Student: An aspartate sits on a target helix, one turn from a tyrosine and a leucine. Which protein is this?

Tutor: It is a methylated-DNA-protein-cysteine methyltransferase-like protein from Pseudomonas, possibly just one domain. All structures and binding effects here are computed predictions, not experimental findings.

Student: The target sequence is: MPTRQPDYSPPLADGDPQARRDALYLALAQVPPGKVVTYGELAAMAGLGRAARWVGRTLGQLPDGTALPWHRVVAAGGRLSMAADSPSGVEQRARLRVEGVLSHNGRVDIRRHGWRPLEHEA

The starting design, a helical minibinder, is: QKELEKSEKLIEKFGKSFLNIYEDIKSEDGQERFREALKIFKKYVSSPAFKNKLRKAIFGKNQNISSEQRQIIEQAIIEILFSQ

A model of the two together, with the target as the first chain:
């Protein structure tokens, strides 16, 4: 029996650019201190599929002083993609250090600090 | 009617986000993240019925909330969702 899959998307990921950004921001708001997620994991949490590059660009547009924890987002394998001598790279590393997340050779220990959302428990 | 259905899906997503923030709600970091999520969610909730439904979803599912945590959450809801 053939079933046509309805063309359904959650409202926050529904092609609307603002809704996509808001979905990302709601996902980012979940990440607690002392934990990190990758750009790809954040995209998946937001229901955006494979959008790691878009996530990185969009997080770069966050206003100064935002309470959203952009510093808790890292590249695959725990790599810190912002240069250590850039203002954002310095801030990210400093904020992570305050939270007990240390880096070595530009990587954080994602086995220790990786975070998983509660959606598997609900 | 479509807006109502989309808002119900958003409430479910926000509920999951709240559960993930709940453990931190006494901390300044957790409170600020919760308030940002509420501000985002406010864009999509236009009716008193939805505001009350969200309030029930937050408190109805979080039975282990201390009196202090409840006050913090309630204050944020009043300030962000129910202010004029």

How do they meet?

Tutor: The binder's first two helices lie against the target helix bearing that aspartate, Asp22, along with Tyr25, Leu26, Ala29 and Gln30, and reach the neighboring loops.

Student: What happens in a trial of K43R with S46K?

Tutor: The pair is predicted to be advantageous and becomes the baseline. On binder helix 2, Arg43 keeps the salt bridge that lysine makes to target Asp22, while position 46 has no lasting contact either way. Arginine's broad guanidinium may suit the carboxylate better, but neither substitution is tested alone.

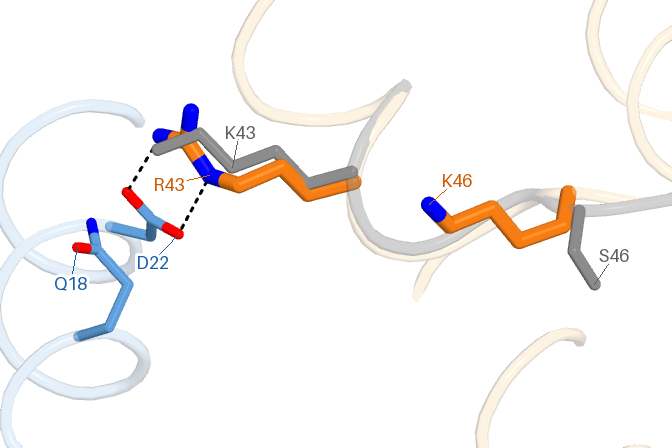
K43R and S46K near target Gln18 and Asp22, with old side chains gray, new ones orange and target residues blue. Throughout, dashed lines are the polar contacts of just the one model drawn; some don't hold up in repeat predictions, and the text doesn't count them.

Student: What about Y44L, next door?

Tutor: It is predicted to be severely damaging. Binder Tyr44 both rests against target Asp22 and hydrogen-bonds to it. Leucine keeps the touch but has no hydroxyl, so it probably leaves the carboxylate short of a partner.

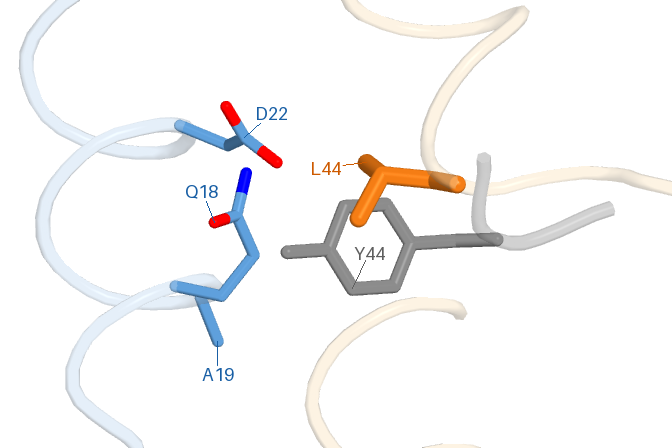
Y44L beside target Gln18, Ala19 and Asp22.

Student: And L19G with R33F?

Tutor: Together they are predicted to be highly damaging, with no reliable binding arrangement. Binder Arg33 lies against target Ala29 and Pro69 and hydrogen-bonds to the Ala29 backbone, which a phenylalanine side chain cannot do. Leu19 has no stable contact, but glycine could weaken helix 1, so either may be responsible.

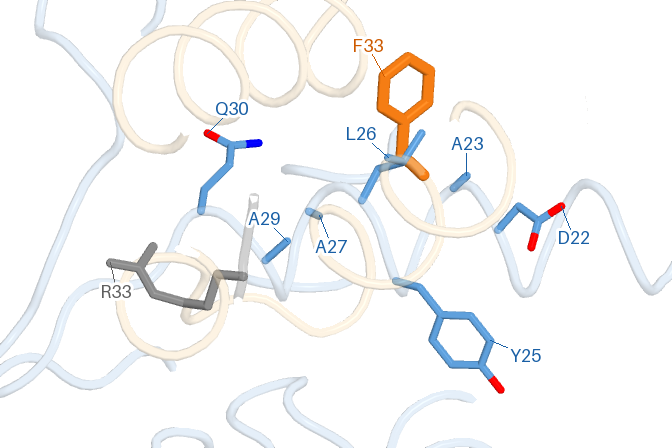
R33F laid onto the baseline pose, near target Tyr25, Leu26, Ala29 and Gln30.

Student: How do E32F and I40F fare?

Tutor: This trial is predicted to be very damaging, leaving the binder's placement uncertain. On helix 2, Glu32 only grazes target Ala67, whereas Ile40 nestles against Asp22, Tyr25 and Leu26. A ring may be too bulky there, though the two effects cannot be separated.

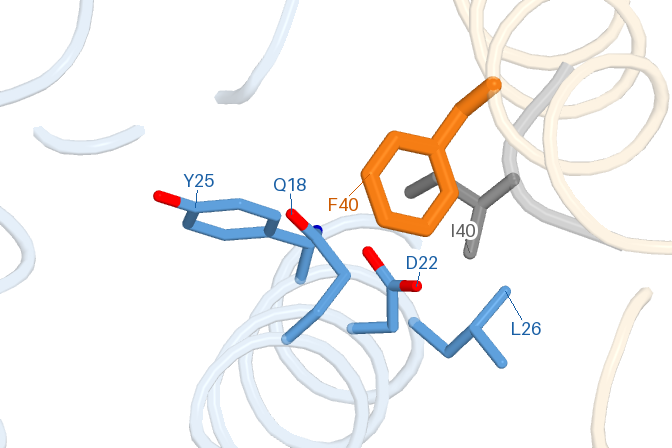
I40F laid onto the baseline pose, by target Asp22, Tyr25 and Leu26.

Student: What does S17I do on helix 1?

Tutor: It is predicted to be advantageous, and is carried forward. In the baseline, serine just brushes target Gln30, while isoleucine sits against both Leu26 and Gln30. The pose shifts, and binder Asn20 also settles against Gln30. Covering the nonpolar Leu26 is the likely benefit.

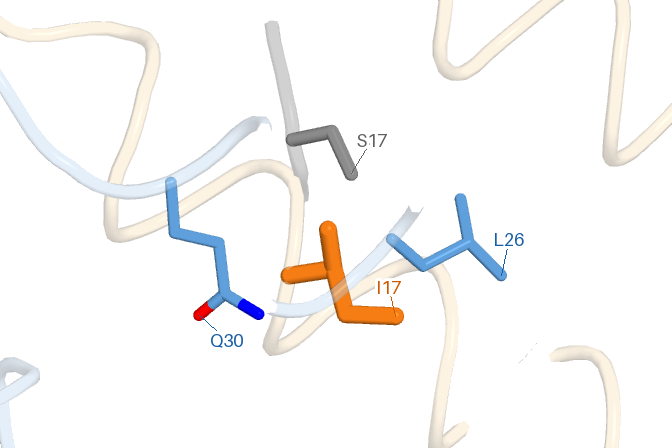
S17I with target Leu26 and Gln30.

Student: Suppose we combine I21G and A37E.

Tutor: That is predicted to be strongly damaging, and no trustworthy complex emerges. Binder Ile21 covers target Ala29 and Gln30, a contact glycine has no side chain to make. Binder Ala37 lies at the edge of Leu26 and Ala29, where glutamate would bring bulk and charge to a nonpolar surface. Both are plausible causes.

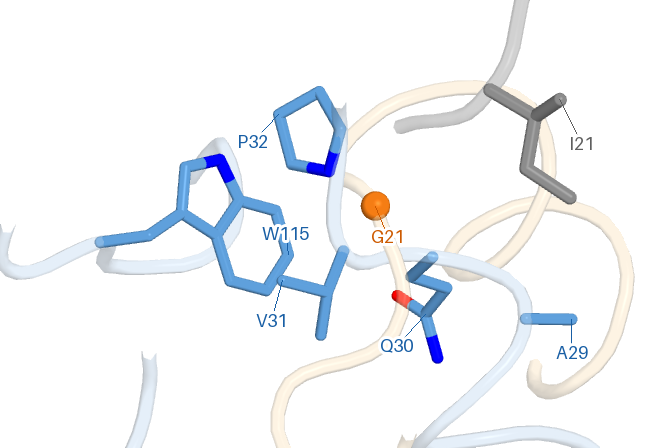
I21G laid onto the baseline pose, near target Ala29, Gln30 and Pro32.

Student: And K13T with I40N?

Tutor: The prediction is heavy damage, without a dependable pose. Binder Lys13 hardly reaches target Leu12, so suspicion falls more on asparagine, a polar replacement for the isoleucine against Tyr25 and Leu26. That remains an inference.

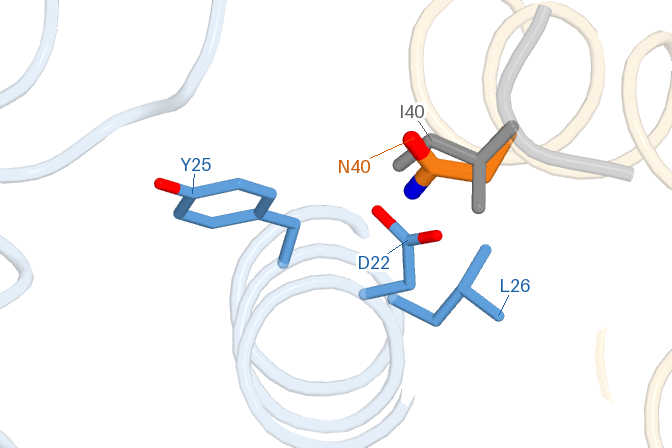
I40N laid onto the baseline pose, by target Asp22, Tyr25 and Leu26.

Student: What about L4I?

Tutor: It is predicted to be tolerated, with no real change, so the baseline stays. Near the start of helix 1, neither side chain engages the target.

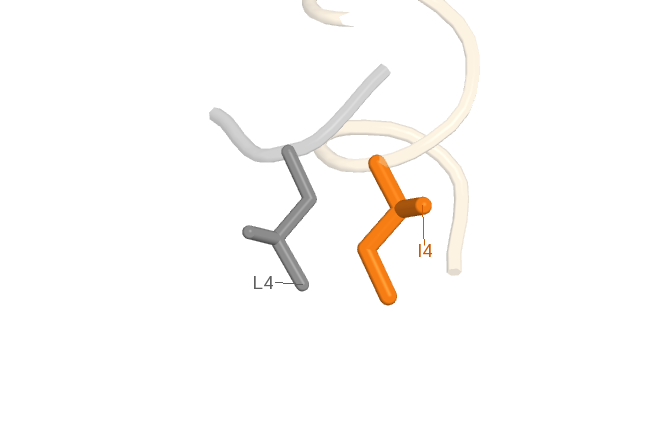
L4I with the old binder laid onto the new pose and no target residue close enough to draw.

Student: How about E3D with A49L?

Tutor: These are predicted to be tolerated, without gain, and are not kept. The shorter Asp3 loses a faint touch with target Tyr8, and position 49, on binder helix 3, stays out of contact.

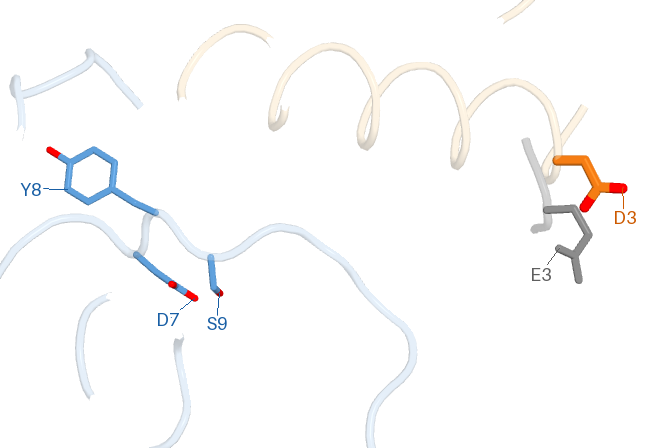
E3D near target Asp7, Tyr8 and Ser9.

Student: What comes of I17Q with R43D?

Tutor: They are predicted to be severely damaging, and the binder finds no convincing position. Glutamine replaces the nonpolar group against target Leu26, while aspartate swaps a salt bridge for a like charge near target Asp22. Either could hurt.

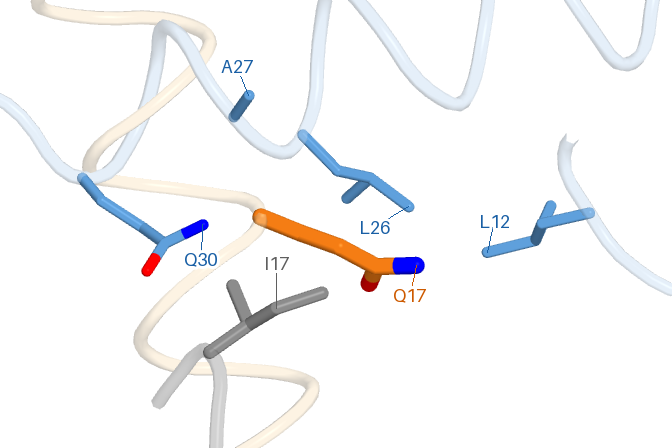
I17Q laid onto the baseline pose, near target Leu26 and Gln30.

Student: And E32I by itself?

Tutor: It is predicted to be tolerated but neutral, and is left behind. Isoleucine makes fuller contact with target Ala67 than glutamate does, and binder Arg33 gains contact with Val31 and Pro32. Extra contact does not always bring a predicted benefit.

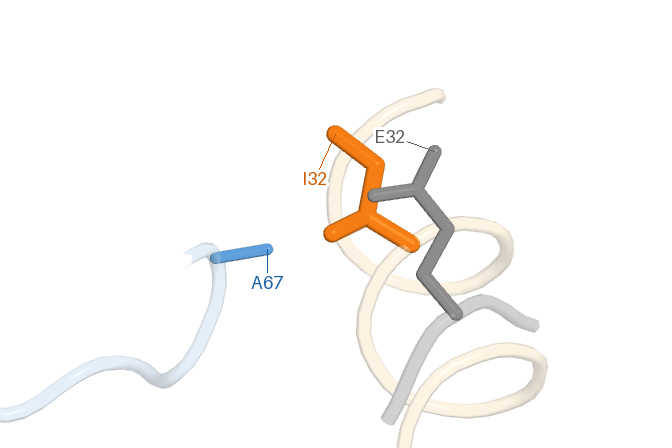
E32I beside target Ala67.

Student: What if I17Y accompanies Y44L?

Tutor: The combination is predicted to be damaging. Binder Tyr17 keeps target Leu26 and Gln30, adds Ala27 and hydrogen-bonds to the Met45 backbone. Leu44, however, gives up Pro10 and Asp22, hydrogen bond included, touching only Leu12 and Ala19. As the pose shifts, binder Ile40 gains Leu68, but Arg33 loses its packing against Ala29 and Glu36 its packing against Ala67. The setback is milder than for Y44L alone, but the baseline differs, so Tyr17 cannot be credited.

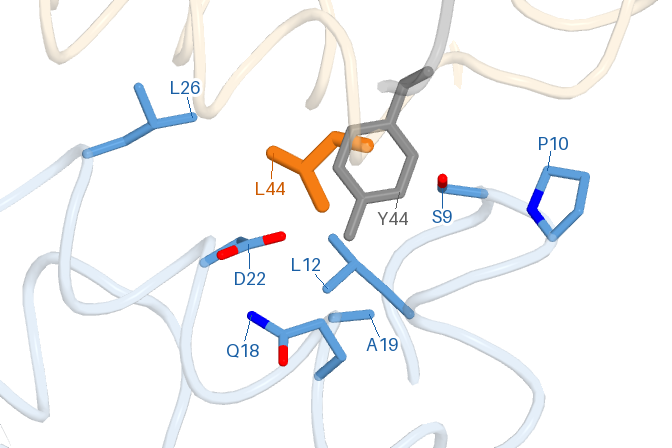
Y44L among target Pro10, Leu12, Ala19 and Asp22.

Student: How does E32F fare with I40H?

Tutor: This pair is predicted to be highly damaging. Binder Phe32 leans on target Ala67, and His40 stays against Tyr25 and Leu26 while hydrogen-bonding to Asp22. The contacts do not explain the drop. Histidine may fit less well than isoleucine, but Phe32 could also contribute.

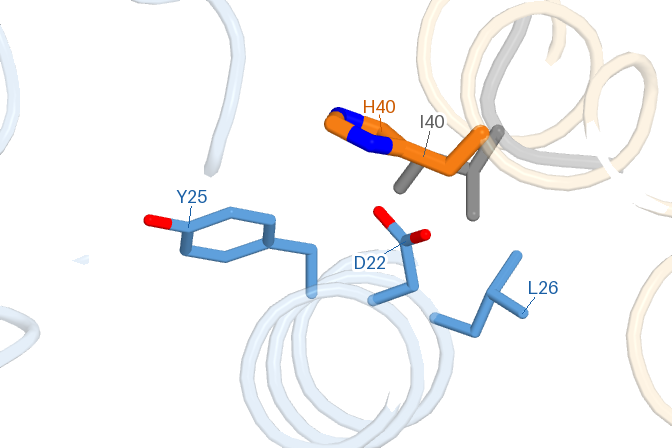
I40H with target Asp22, Tyr25 and Leu26.

Student: What about D24W and A37M?

Tutor: They are predicted to be very damaging, with no credible docked structure. Binder Asp24 skims target Pro32 and Pro33, and Ala37 skims Leu26 and Ala29. Both replacements are much larger, so crowding is a reasonable guess.

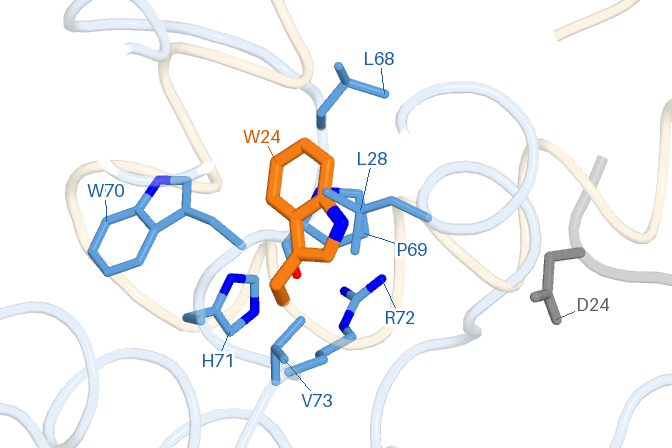
D24W laid onto the baseline pose, near target Leu68, Pro69, Trp70 and Arg72.

Student: And Q63P with E74S?

Tutor: The pair is predicted to be advantageous and joins the baseline. Neither position, in a binder loop and helix 4 respectively, holds a contact before or after. The pose shifts, with binder Glu36 gaining a hydrogen bond to the target's Ala67 backbone and Asn20 losing touch with Pro117. Proline might stiffen the loop, but any effect appears indirect and the credit cannot be divided.

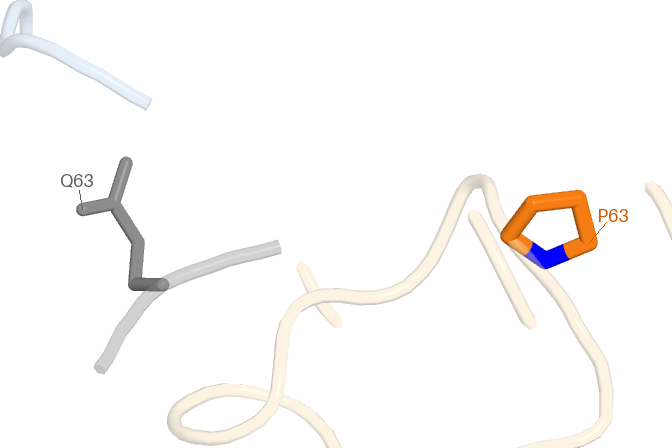
Q63P with the old binder laid onto the new pose and no target residue close enough to draw.

Student: What does Y44K with K61R do?

Tutor: It is predicted to be strongly damaging, even though binder Lys44 touches target Asp22 and forms a salt bridge with it. Position 61, in a binder loop, stays off the interface. With the leucine results, this suggests that position 44 benefits from tyrosine's ring and hydroxyl together, although K61R is not ruled out.

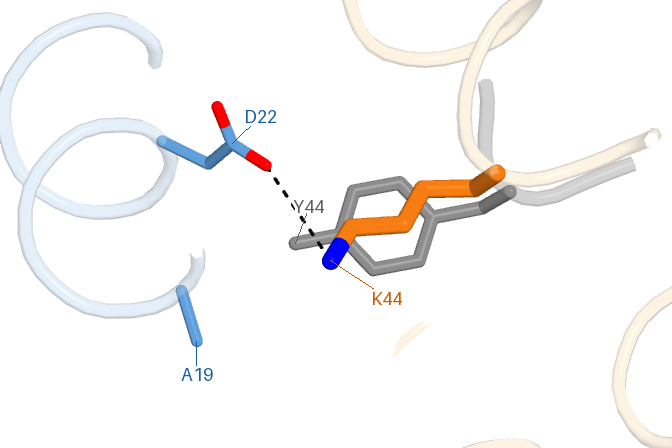
Y44K beside target Ala19 and Asp22.

Student: Which design comes out best overall?

Tutor: The one carrying S17I, K43R, S46K, Q63P and E74S, predicted to be far better than the start, with a confidently modelled interface: QKELEKSEKLIEKFGKIFLNIYEDIKSEDGQERFREALKIFKRYVKSPAFKNKLRKAIFGKNPNISSEQRQIISQAIIEILFSQ

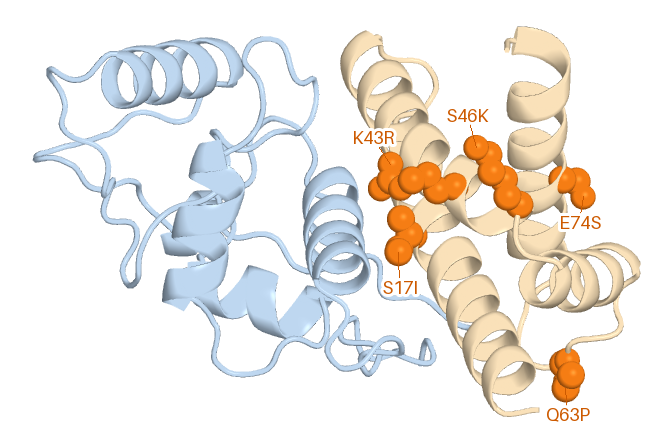
The final complex, with the target pale blue, the binder pale orange and side chains that differ from the start as orange spheres.

Student: So what does this target want from a binder?

Tutor: The predictions favor meeting target Asp22 with tyrosine at binder position 44 and a positive side chain at 43, arginine in the best design. Along target Tyr25, Leu26, Ala29 and Gln30, they favor isoleucines at 17, 21 and 40 and a small alanine at 37. Around that core, binder Asn20 hydrogen-bonds to Gln30 and the Leu118 backbone, Arg33 and Glu36 bond to the backbones of Ala29 and Ala67, and Asp29 pairs with Arg72.

They disfavor replacing Tyr44. With less certainty, because these substitutions come in pairs, they also disfavor rings or polar groups at 40, bulk at 24 or 37, glycine in helix 1, losing Arg33 and negative charge facing target Asp22.